A phenylalanine at the end of a β-strand marked the site on the target, a Roadblock/LAMTOR2 domain-containing protein from Gammaproteobacteria. The binder was an antibody Fv. Every structure and binding outcome described here came from computation, and nothing was measured.

Target sequence: MQLDDLKQKILTIANKEYPGVALIEFEDNKIVSLSEYDIEDVIKALTELQDNAFLINAIRIGTDQTVSFGHLEITAKGRSFLK

Starting design: VH: EVQLVESGGGLVQPGGSLRLSCAASGFTFRLSVMNWVRQAPGKGLEWVGEIAPRILDGTTHYAESVKGRFTISRDDSKNSLYLQMNSLKTEDTAVYYCARFPDKGKNWSYSGAGMDPWGQGTTVTVSS VL: DIVMTQTPLSLSVTPGQPASISCKSSQSLVDQYGDTLLNWVLQKPGQSPQRLIYEVSNRASGVPDRFSGSGSGTDFTLKISRVEAEDVGVYYCMQRYRGVTFGQGTKLEIK

In silico complex, binder last:
């Protein structure tokens, strides 16, 4: 997986809180810590990072088609990939 | 403040068409699954259909009773939900509500507010 | 389609007494995350419906703690520990697992 600036910023935010998690705060159609990015781009980035096991517990897309956010919890794989 | 306001109801003859609108405010409309629900006079609630956010391809689902006759659409730039009703039947007479159903719960942020808004409803009467 | 069956369809309760409403689904409502997508909705006389309970047992904001939901699999229950005059209306269970289906509704009245 190639990391664009958004994905790299997401992993950096999560890594700063390691071994804890970074909270996702949602305000005014944006995730506060990622307010310079469009929320749809953030959703795609979180989904891809989670699908590739760099993050866990970040995003859910339910069978009811809802999108919900958890927190940024970086994995060992995600930490290894940051350089 | 979360609000949903339906409009466009009225009297229409069988076989006719009508378009309902729902204006949304106070939550992240473009990330919300939106629904139409109806209630015939003296009857219970009946789901009409849903439309997913654009990030989920705007996928629609319909109750069998309206499939092929009704079309749900959305305009995220206007925070608006629409119901196009064609080939109307007398059994389509009802109060029509737009609704956003509840968020996922305590450990997860939901893209819309934690409220469960239903609009006030708009009345559709299908009669000769 | 997922069928939702409520019992009873009508309930008359003396103020201060408990009430219980049953809801059964024709199939499991548990999603891929282990959440059970069963909600309860209240429609008070002359009003639009409002959320009461989500995901089996979680009270919506502003709902008094005398309301509780329980159940698992396909069997669910809404309980009111002490019915008050403001609780009158029609109670619906609804599933959100695949599409949406409402139960028939249970009309709660005060004796």
């Amino acid at each position: 997986m190639q990391l664009d600036d958004l994905k790299q910023k997401i992993l950096t935010i999560a890594n700063k809180e390691y071994p804890g998690v970074a909270l996702i705060e949602f305000e005014d159609n944006k995730i506060v810590s990622l307010s310079e990015y469009d929320i749809e781009d953030v959703i795609k980035a979180l989904t891809e990072l989670q699908d590739n096991a760099f993050l866990i517990n970040a995003i859910r897309i339910g069978t009811d088609q809802t999108v919900s956010f958890g927190h940024l919890e970086i994995t060992a794989k995600g930490r290894s990939f940051l350089k | 403040e979360v609000q949903l306001v339906e409009s466009g109801g009225g009297l229409v003859q069988p076989g006719g068409s009508l378009r309902l609108s729902c204006a949304a405010s106070g939550f992240t409309f473009r990330l919300s699954v939106m629904n139409w629900v109806r209630q015939a006079p003296g009857k219970g609630l009946e789901w009409v259909g849903e439309i997913a956010p654009r990030i989920l391809d705007g996928t629609t689902h319909y109750a069998e009773s309206v499939k092929g006759r009704f079309t749900i659409s959305r305009d995220d730039s206007k925070n608006s939900l629409y119901l196009q009703m064609n080939s109307l039947k007398t059994e389509d007479t009802a109060v029509y509500y737009c609704a956003r159903f509840p968020d996922k719960g305590k450990n997860w942020s939901y893209s819309g507010a934690g409220m469960d808004p239903w609009g006030q409803g708009t009345t559709v009467t299908v009669s000769s | 389609d997922i069928v939702m069956t409520q019992t009873p369809l009508s309930l008359s309760v003396t103020p201060g007494q408990p009430a219980s409403i049953s809801c059964k689904s024709s199939q499991s409502l548990v999603d891929q995350y282990g959440d059970t997508l069963l909600n309860w909705v209240l429609q008070k006389p002359g009003q639009s419906p409002q959320r009461l309970i989500y995901e089996v047992s979680n009270r919506a904001s502003g709902v008094p703690d005398r309301f509780s939901g329980s159940g698992s699999g396909t069997d669910f229950t809404l309980k009111i520990s002490r019915v008050e005059a403001e609780d009158v209306g029609v109670y619906y269970c609804m599933q959100r697992y695949r599409g949406v289906t409402f139960g028939q509704g249970t009309k709660l009245e005060i004796k």

Residues were numbered sequentially along each chain, and those labelled heavy or light belonged to the antibody. At the start, heavy CDR3 lay against that phenylalanine, target F69, and the neighbouring strands. Heavy CDR1 and CDR2 reached the helix carrying target E40 and I43, while the light chain met target R60 through D64. Each variant was built on and compared with the reference, the best design up to that point.

## Heavy R54->Y

The heavy R54->Y variant was predicted to bind worse than the starting design. The arginine, in CDR2, had formed a salt bridge with target E40, which a neutral tyrosine could not replace. The variant could not be placed reliably on the target, so the lost charge pair was only a likely cause.

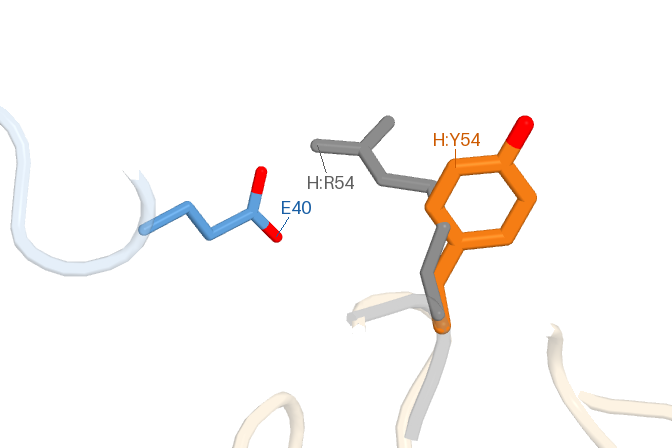
Heavy R54->Y beside target E40, with the old side chain in gray, the new one in orange and the target in blue. Here and below, any dashes link polar atoms that lie close in one sampled model; a bond that most other predictions lack is treated as absent in the text.

## Heavy R54->K

Heavy R54->K underperformed in silico. Lysine kept the positive charge that had paired with target E40, but no dependable model of the complex emerged. Charge alone appeared insufficient, perhaps because the pairing needed arginine's longer reach or its flat, hydrogen-bonding guanidinium group.

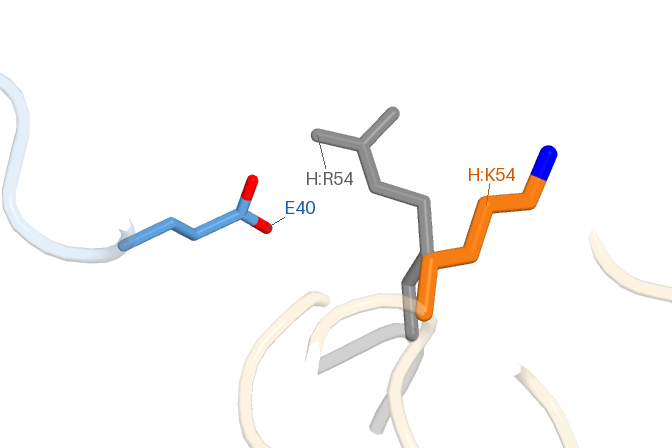
Heavy R54->K, shown with target E40.

## Light Y33->D

Light Y33->D gave a poorer predicted binder. The CDR1 tyrosine had rested against target R60 and I61 and hydrogen-bonded to the I61 backbone. Aspartate might in principle have paired with target R60, but it lacked both the ring and the hydroxyl. Its own contacts remained uncertain.

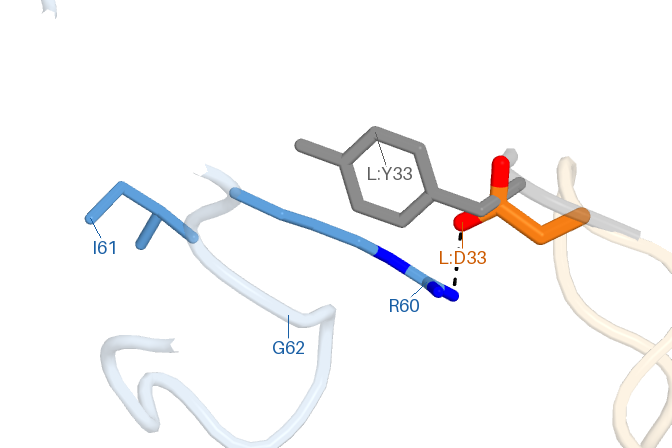
Light Y33->D near target R60, I61 and G62.

## Heavy S109->T and light Y33->L

Together, heavy S109->T and light Y33->L were predicted to be harmful. The CDR3 serine had touched target F69 and shared a main-chain hydrogen bond with it. Threonine added a branch close to that bond, while leucine removed the hydroxyl available to the target I61 backbone. The binding mode was unresolved, and neither swap could be blamed individually.

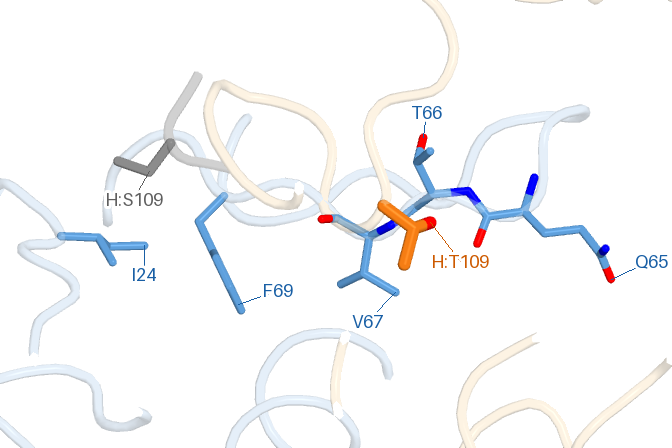
Heavy S109->T with target I24, Q65, T66, V67 and F69, the variant superimposed on the earlier design's pose.

## Heavy L31->F

With heavy L31->F, the antibody was predicted to bind worse. The CDR1 leucine had made hydrophobic contact with target F26 and I43. A larger, rigid ring may have fitted that space poorly, although no trustworthy structure was available to show it.

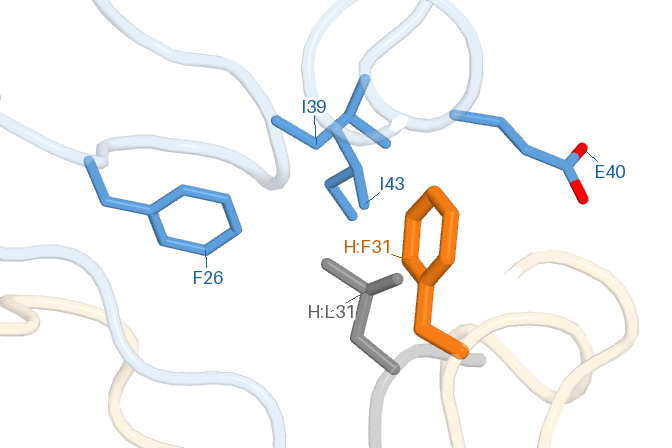
Heavy L31->F among target F26, I39, E40 and I43.

## Light Y33->K

The light Y33->K variant underperformed the reference in silico. Lysine put a flexible, positive chain where the ring had lain against target R60 and I61. The complex could not be modelled with confidence. Repulsion from target R60 was possible, but since aspartate had also fared worse, loss of the tyrosine was the simpler explanation.

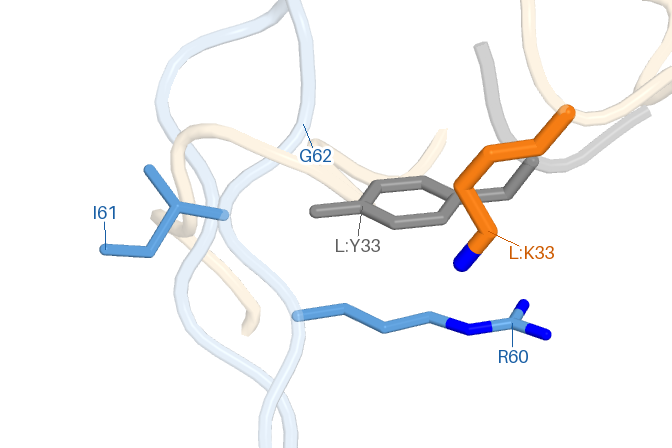
Light Y33->K with target R60, I61 and G62, the variant overlaid on the earlier design's pose.

## Light L37->Y

Light L37->Y was predicted to be harmless, with no clear gain. Both the CDR1 leucine and its replacement leaned against target D64. Elsewhere, light Q32 and Y33 lost their hydrogen bonds to the target I61 backbone, and heavy L31 lost contact with target F26. The contacts did not explain why these losses were tolerated. The starting design remained the reference.

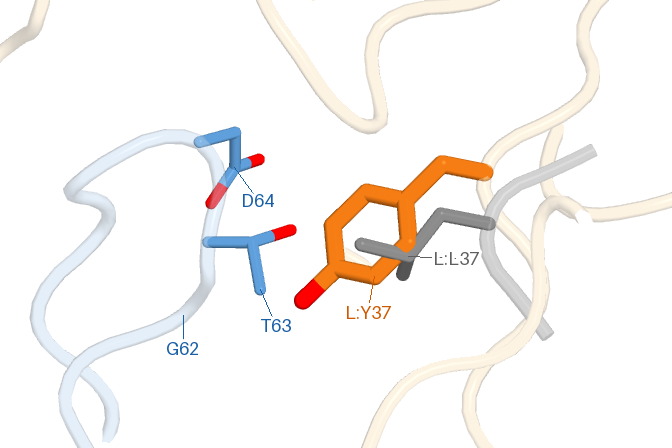
Light L37->Y next to target G62, T63 and D64.

## Heavy V33->P

Heavy V33->P was predicted to bind far better and became the new reference. Proline sat against target Q65 and T66, just as valine had, while contacts between heavy Y110 and target T66 and between light Y33 and target I61 loosened, the latter pair keeping its hydrogen bond. These changes did not account for the gain. One possibility was that proline's restricted backbone held CDR1 in a shape suited to the target strand.

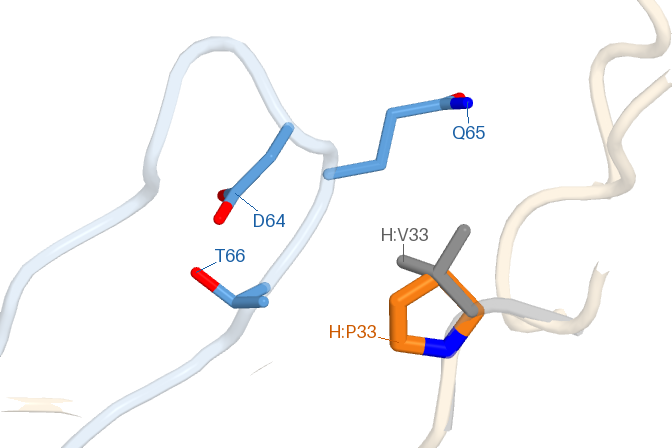
Heavy V33->P with target D64, Q65 and T66.

## Heavy P53->M

The heavy P53->M variant was a poorer predicted binder than the new reference. The CDR2 proline had only grazed target Q65, whereas methionine reached target V67. However, heavy L31 parted from target I43, and light Y33 lost its hydrogen bond to target I61. The added contact may have come at the cost of a loop shape that seated the rest of the interface.

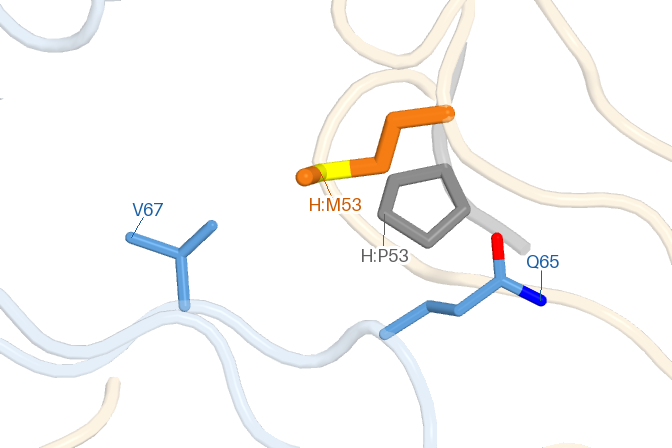
Heavy P53->M near target Q65 and V67.

## Light Y33->Q

Light Y33->Q was predicted to bind far worse. In the reference, the tyrosine still lay along target R60 and bonded to the target I61 backbone. Glutamine could also donate a hydrogen bond, yet the variant found no reliable placement. As with the earlier swaps here, the result suggested a need for tyrosine's combination of a flat ring and a distant hydroxyl.

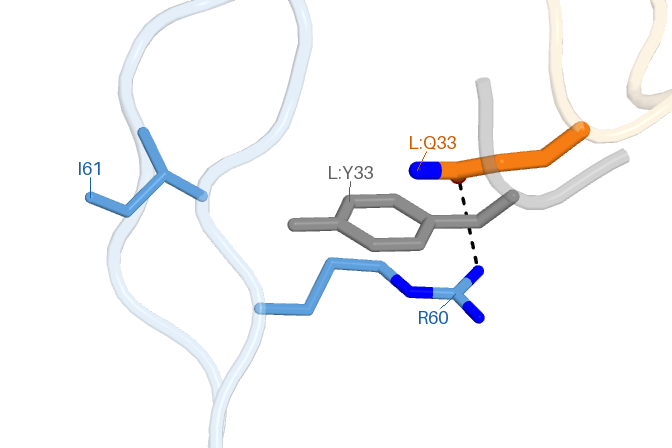
Light Y33->Q beside target R60 and I61.

## Heavy L56->S and heavy W108->Q

Combining heavy L56->S with heavy W108->Q produced a far poorer predicted binder. The CDR2 leucine had touched target I61 and Q65, and the CDR3 tryptophan had covered target N57 through R60 and S68 through G70. Both replacements were smaller and more polar, and their positions on the target were uncertain. Lost nonpolar surface was a plausible cause, but the two effects could not be separated.

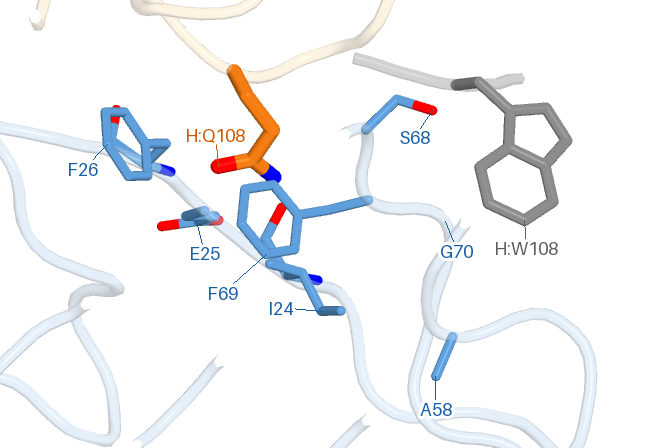
Heavy W108->Q with target residues including F26, A58, S68, F69 and G70, the variant superimposed on the earlier design's pose.

## Light L37->M

Light L37->M performed about as well as the reference in silico and was not carried forward. Methionine kept leucine's contact with target D64. Together with the tyrosine variant, this suggested that the position accepted several bulky, uncharged side chains.

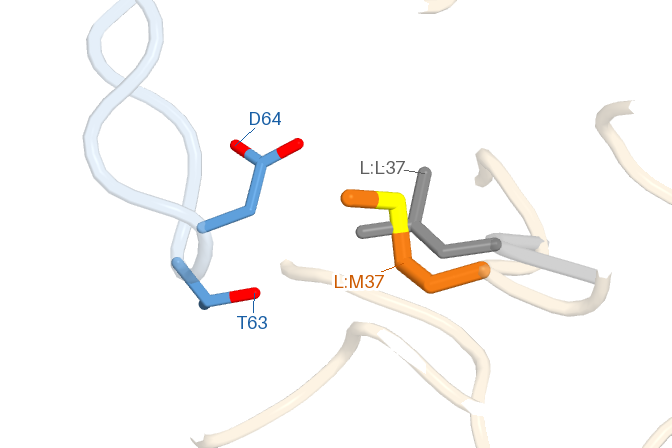
Light L37->M beside target T63 and D64.

## Heavy R54->S

The heavy R54->S swap was predicted to be harmful. The short serine made no lasting contact with the target, so the salt bridge to target E40 disappeared. Heavy E50 also lost its hydrogen bond to target Q65. Tyrosine, lysine and serine had now all fallen short, consistent with a need for both the charge and the geometry of arginine.

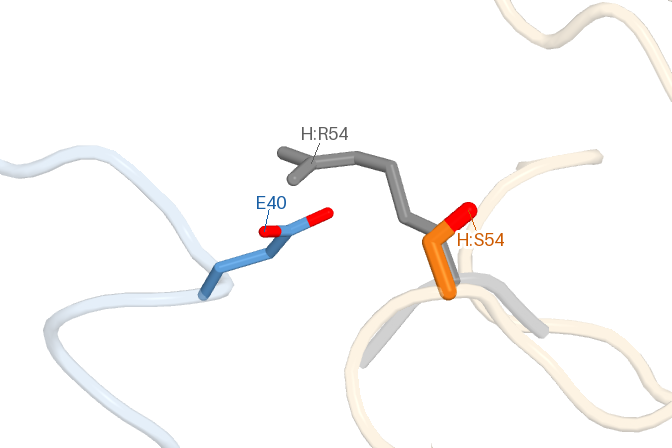
Heavy R54->S, shown with target E40.

## Heavy K106->N and heavy S111->R

The variant carrying heavy K106->N and heavy S111->R outperformed the reference in silico, and both swaps were kept. The lysine had had no stable partner, whereas asparagine touched target F26 and formed a main-chain hydrogen bond with target F69. At heavy position 111, arginine gave up serine's contact with target F26 and found no steady replacement.

Other CDR3 contacts shifted too. Heavy N107 gained a hydrogen bond to the target G70 backbone, and heavy W108 gained a main-chain bond to target F69 as heavy S109 lost its own. Better pairing with the target strand may have explained the improvement, although neither swap was tested alone.

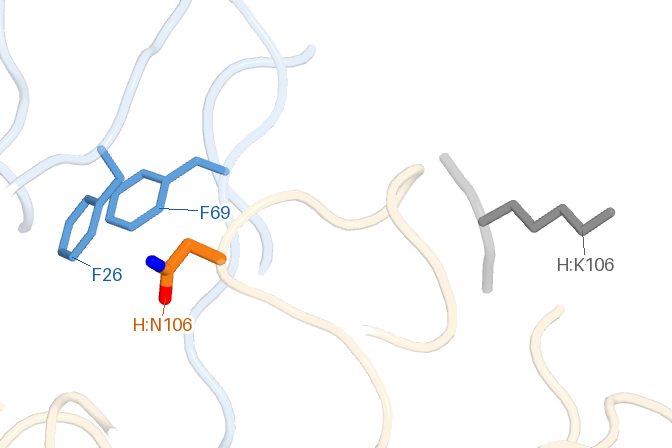
Heavy K106->N with target F26 and F69, the old binder overlaid on the new pose.

## Light R96->K

Light R96->K was predicted to be helpful and joined the reference. This CDR3 position kept its salt bridge to target D64, and lysine also nestled against that residue, a contact arginine had made at the start but no longer did. The slimmer side chain may have fitted more closely while preserving the charge pair.

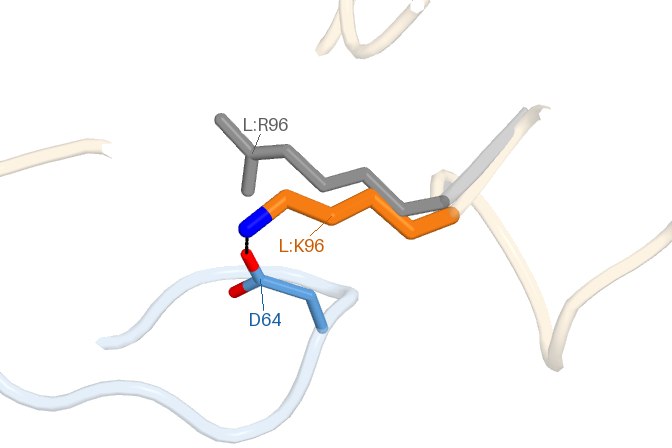
Light R96->K beside target D64.

## Heavy D103->N

With heavy D103->N, the design was predicted to bind far worse. The CDR3 aspartate had sat near the like-charged target D64. Asparagine removed that apparent repulsion and hydrogen-bonded to the target V67 backbone, but the loop's other bonds rearranged. Heavy N106 exchanged its main-chain bond with target F69 for a bond to the target F26 backbone. Heavy N107 lost its earlier bonds to the backbone of target F69 and G70, gaining a main-chain bond to F69 instead. The aspartate may thus have supported a loop conformation worth more than the repulsion cost.

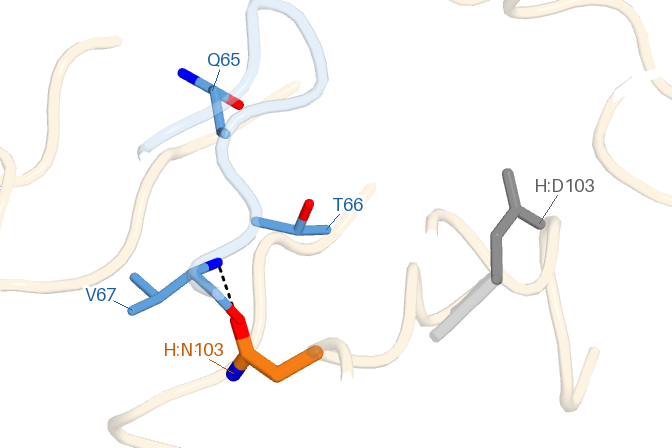
Heavy D103->N with target Q65, T66 and V67, the old binder superimposed on the new pose.

## Heavy L31->Y

Heavy L31->Y underperformed in silico by a wide margin. In the reference, leucine had rested on target I39 and I43. Tyrosine kept the first contact but traded the second for the charged target E40, and a salt bridge regained between light D35 and target R60 did not compensate. As with phenylalanine, an aromatic ring seemed less suited to this hydrophobic patch than leucine.

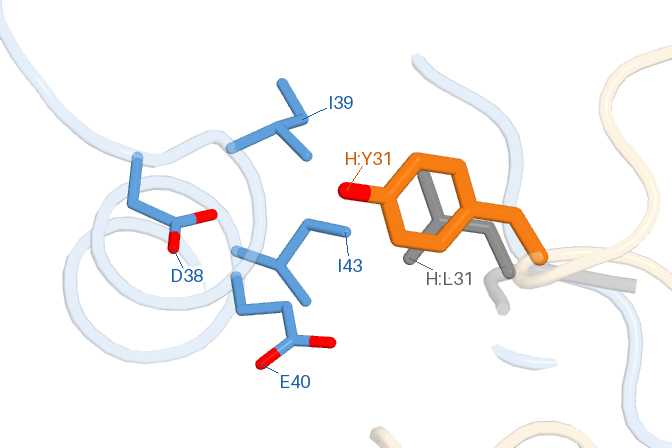
Heavy L31->Y among target D38, I39, E40 and I43.

## The final design and what the predictions favored

The best design carried heavy V33->P, heavy K106->N, heavy S111->R and light R96->K. It was predicted to bind far better than the start, although its interface was modelled with only moderate confidence.

Final design: VH: EVQLVESGGGLVQPGGSLRLSCAASGFTFRLSPMNWVRQAPGKGLEWVGEIAPRILDGTTHYAESVKGRFTISRDDSKNSLYLQMNSLKTEDTAVYYCARFPDKGNNWSYRGAGMDPWGQGTTVTVSS VL: DIVMTQTPLSLSVTPGQPASISCKSSQSLVDQYGDTLLNWVLQKPGQSPQRLIYEVSNRASGVPDRFSGSGSGTDFTLKISRVEAEDVGVYYCMQKYRGVTFGQGTKLEIK

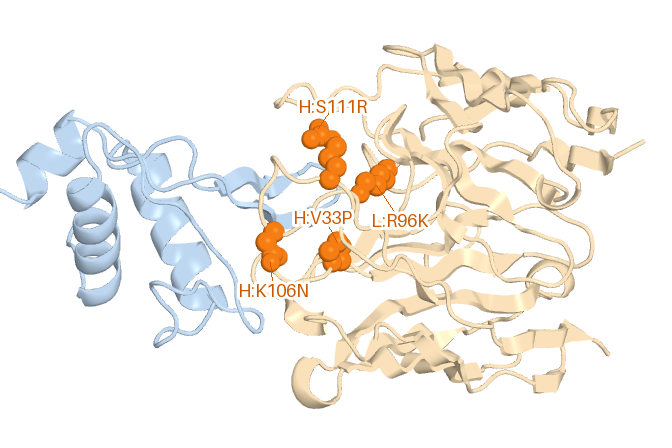
The whole final complex, with the target in pale blue, the binder in pale orange and side chains that differed from the start as orange spheres.

Along the target's strands, the predictions favored a heavy CDR3 that hydrogen-bonded to the backbone of target F69 and G70 through heavy N106, N107 and W108, with the tryptophan covering a broad surface. Support for heavy N106 and W108 came only from paired swaps. Proline was strongly preferred to valine at heavy position 33, opposite target Q65 and T66, and tyrosine was favored at light position 33, against target R60 and I61.

The target's acidic residues were best met by positive side chains chosen for each site: arginine at heavy 54 for target E40, but lysine at light 96 for target D64. Heavy R30 also bridged to target D38 and E40, though it was never varied. The hydrophobic helix face favored leucine at heavy 31, while light 37 was more permissive.

The predictions argued against aromatic rings at heavy 31 and against replacing heavy R54 or light Y33. They also favored retaining heavy P53 and D103, where adding a contact or removing a like charge came with losses elsewhere in the interface.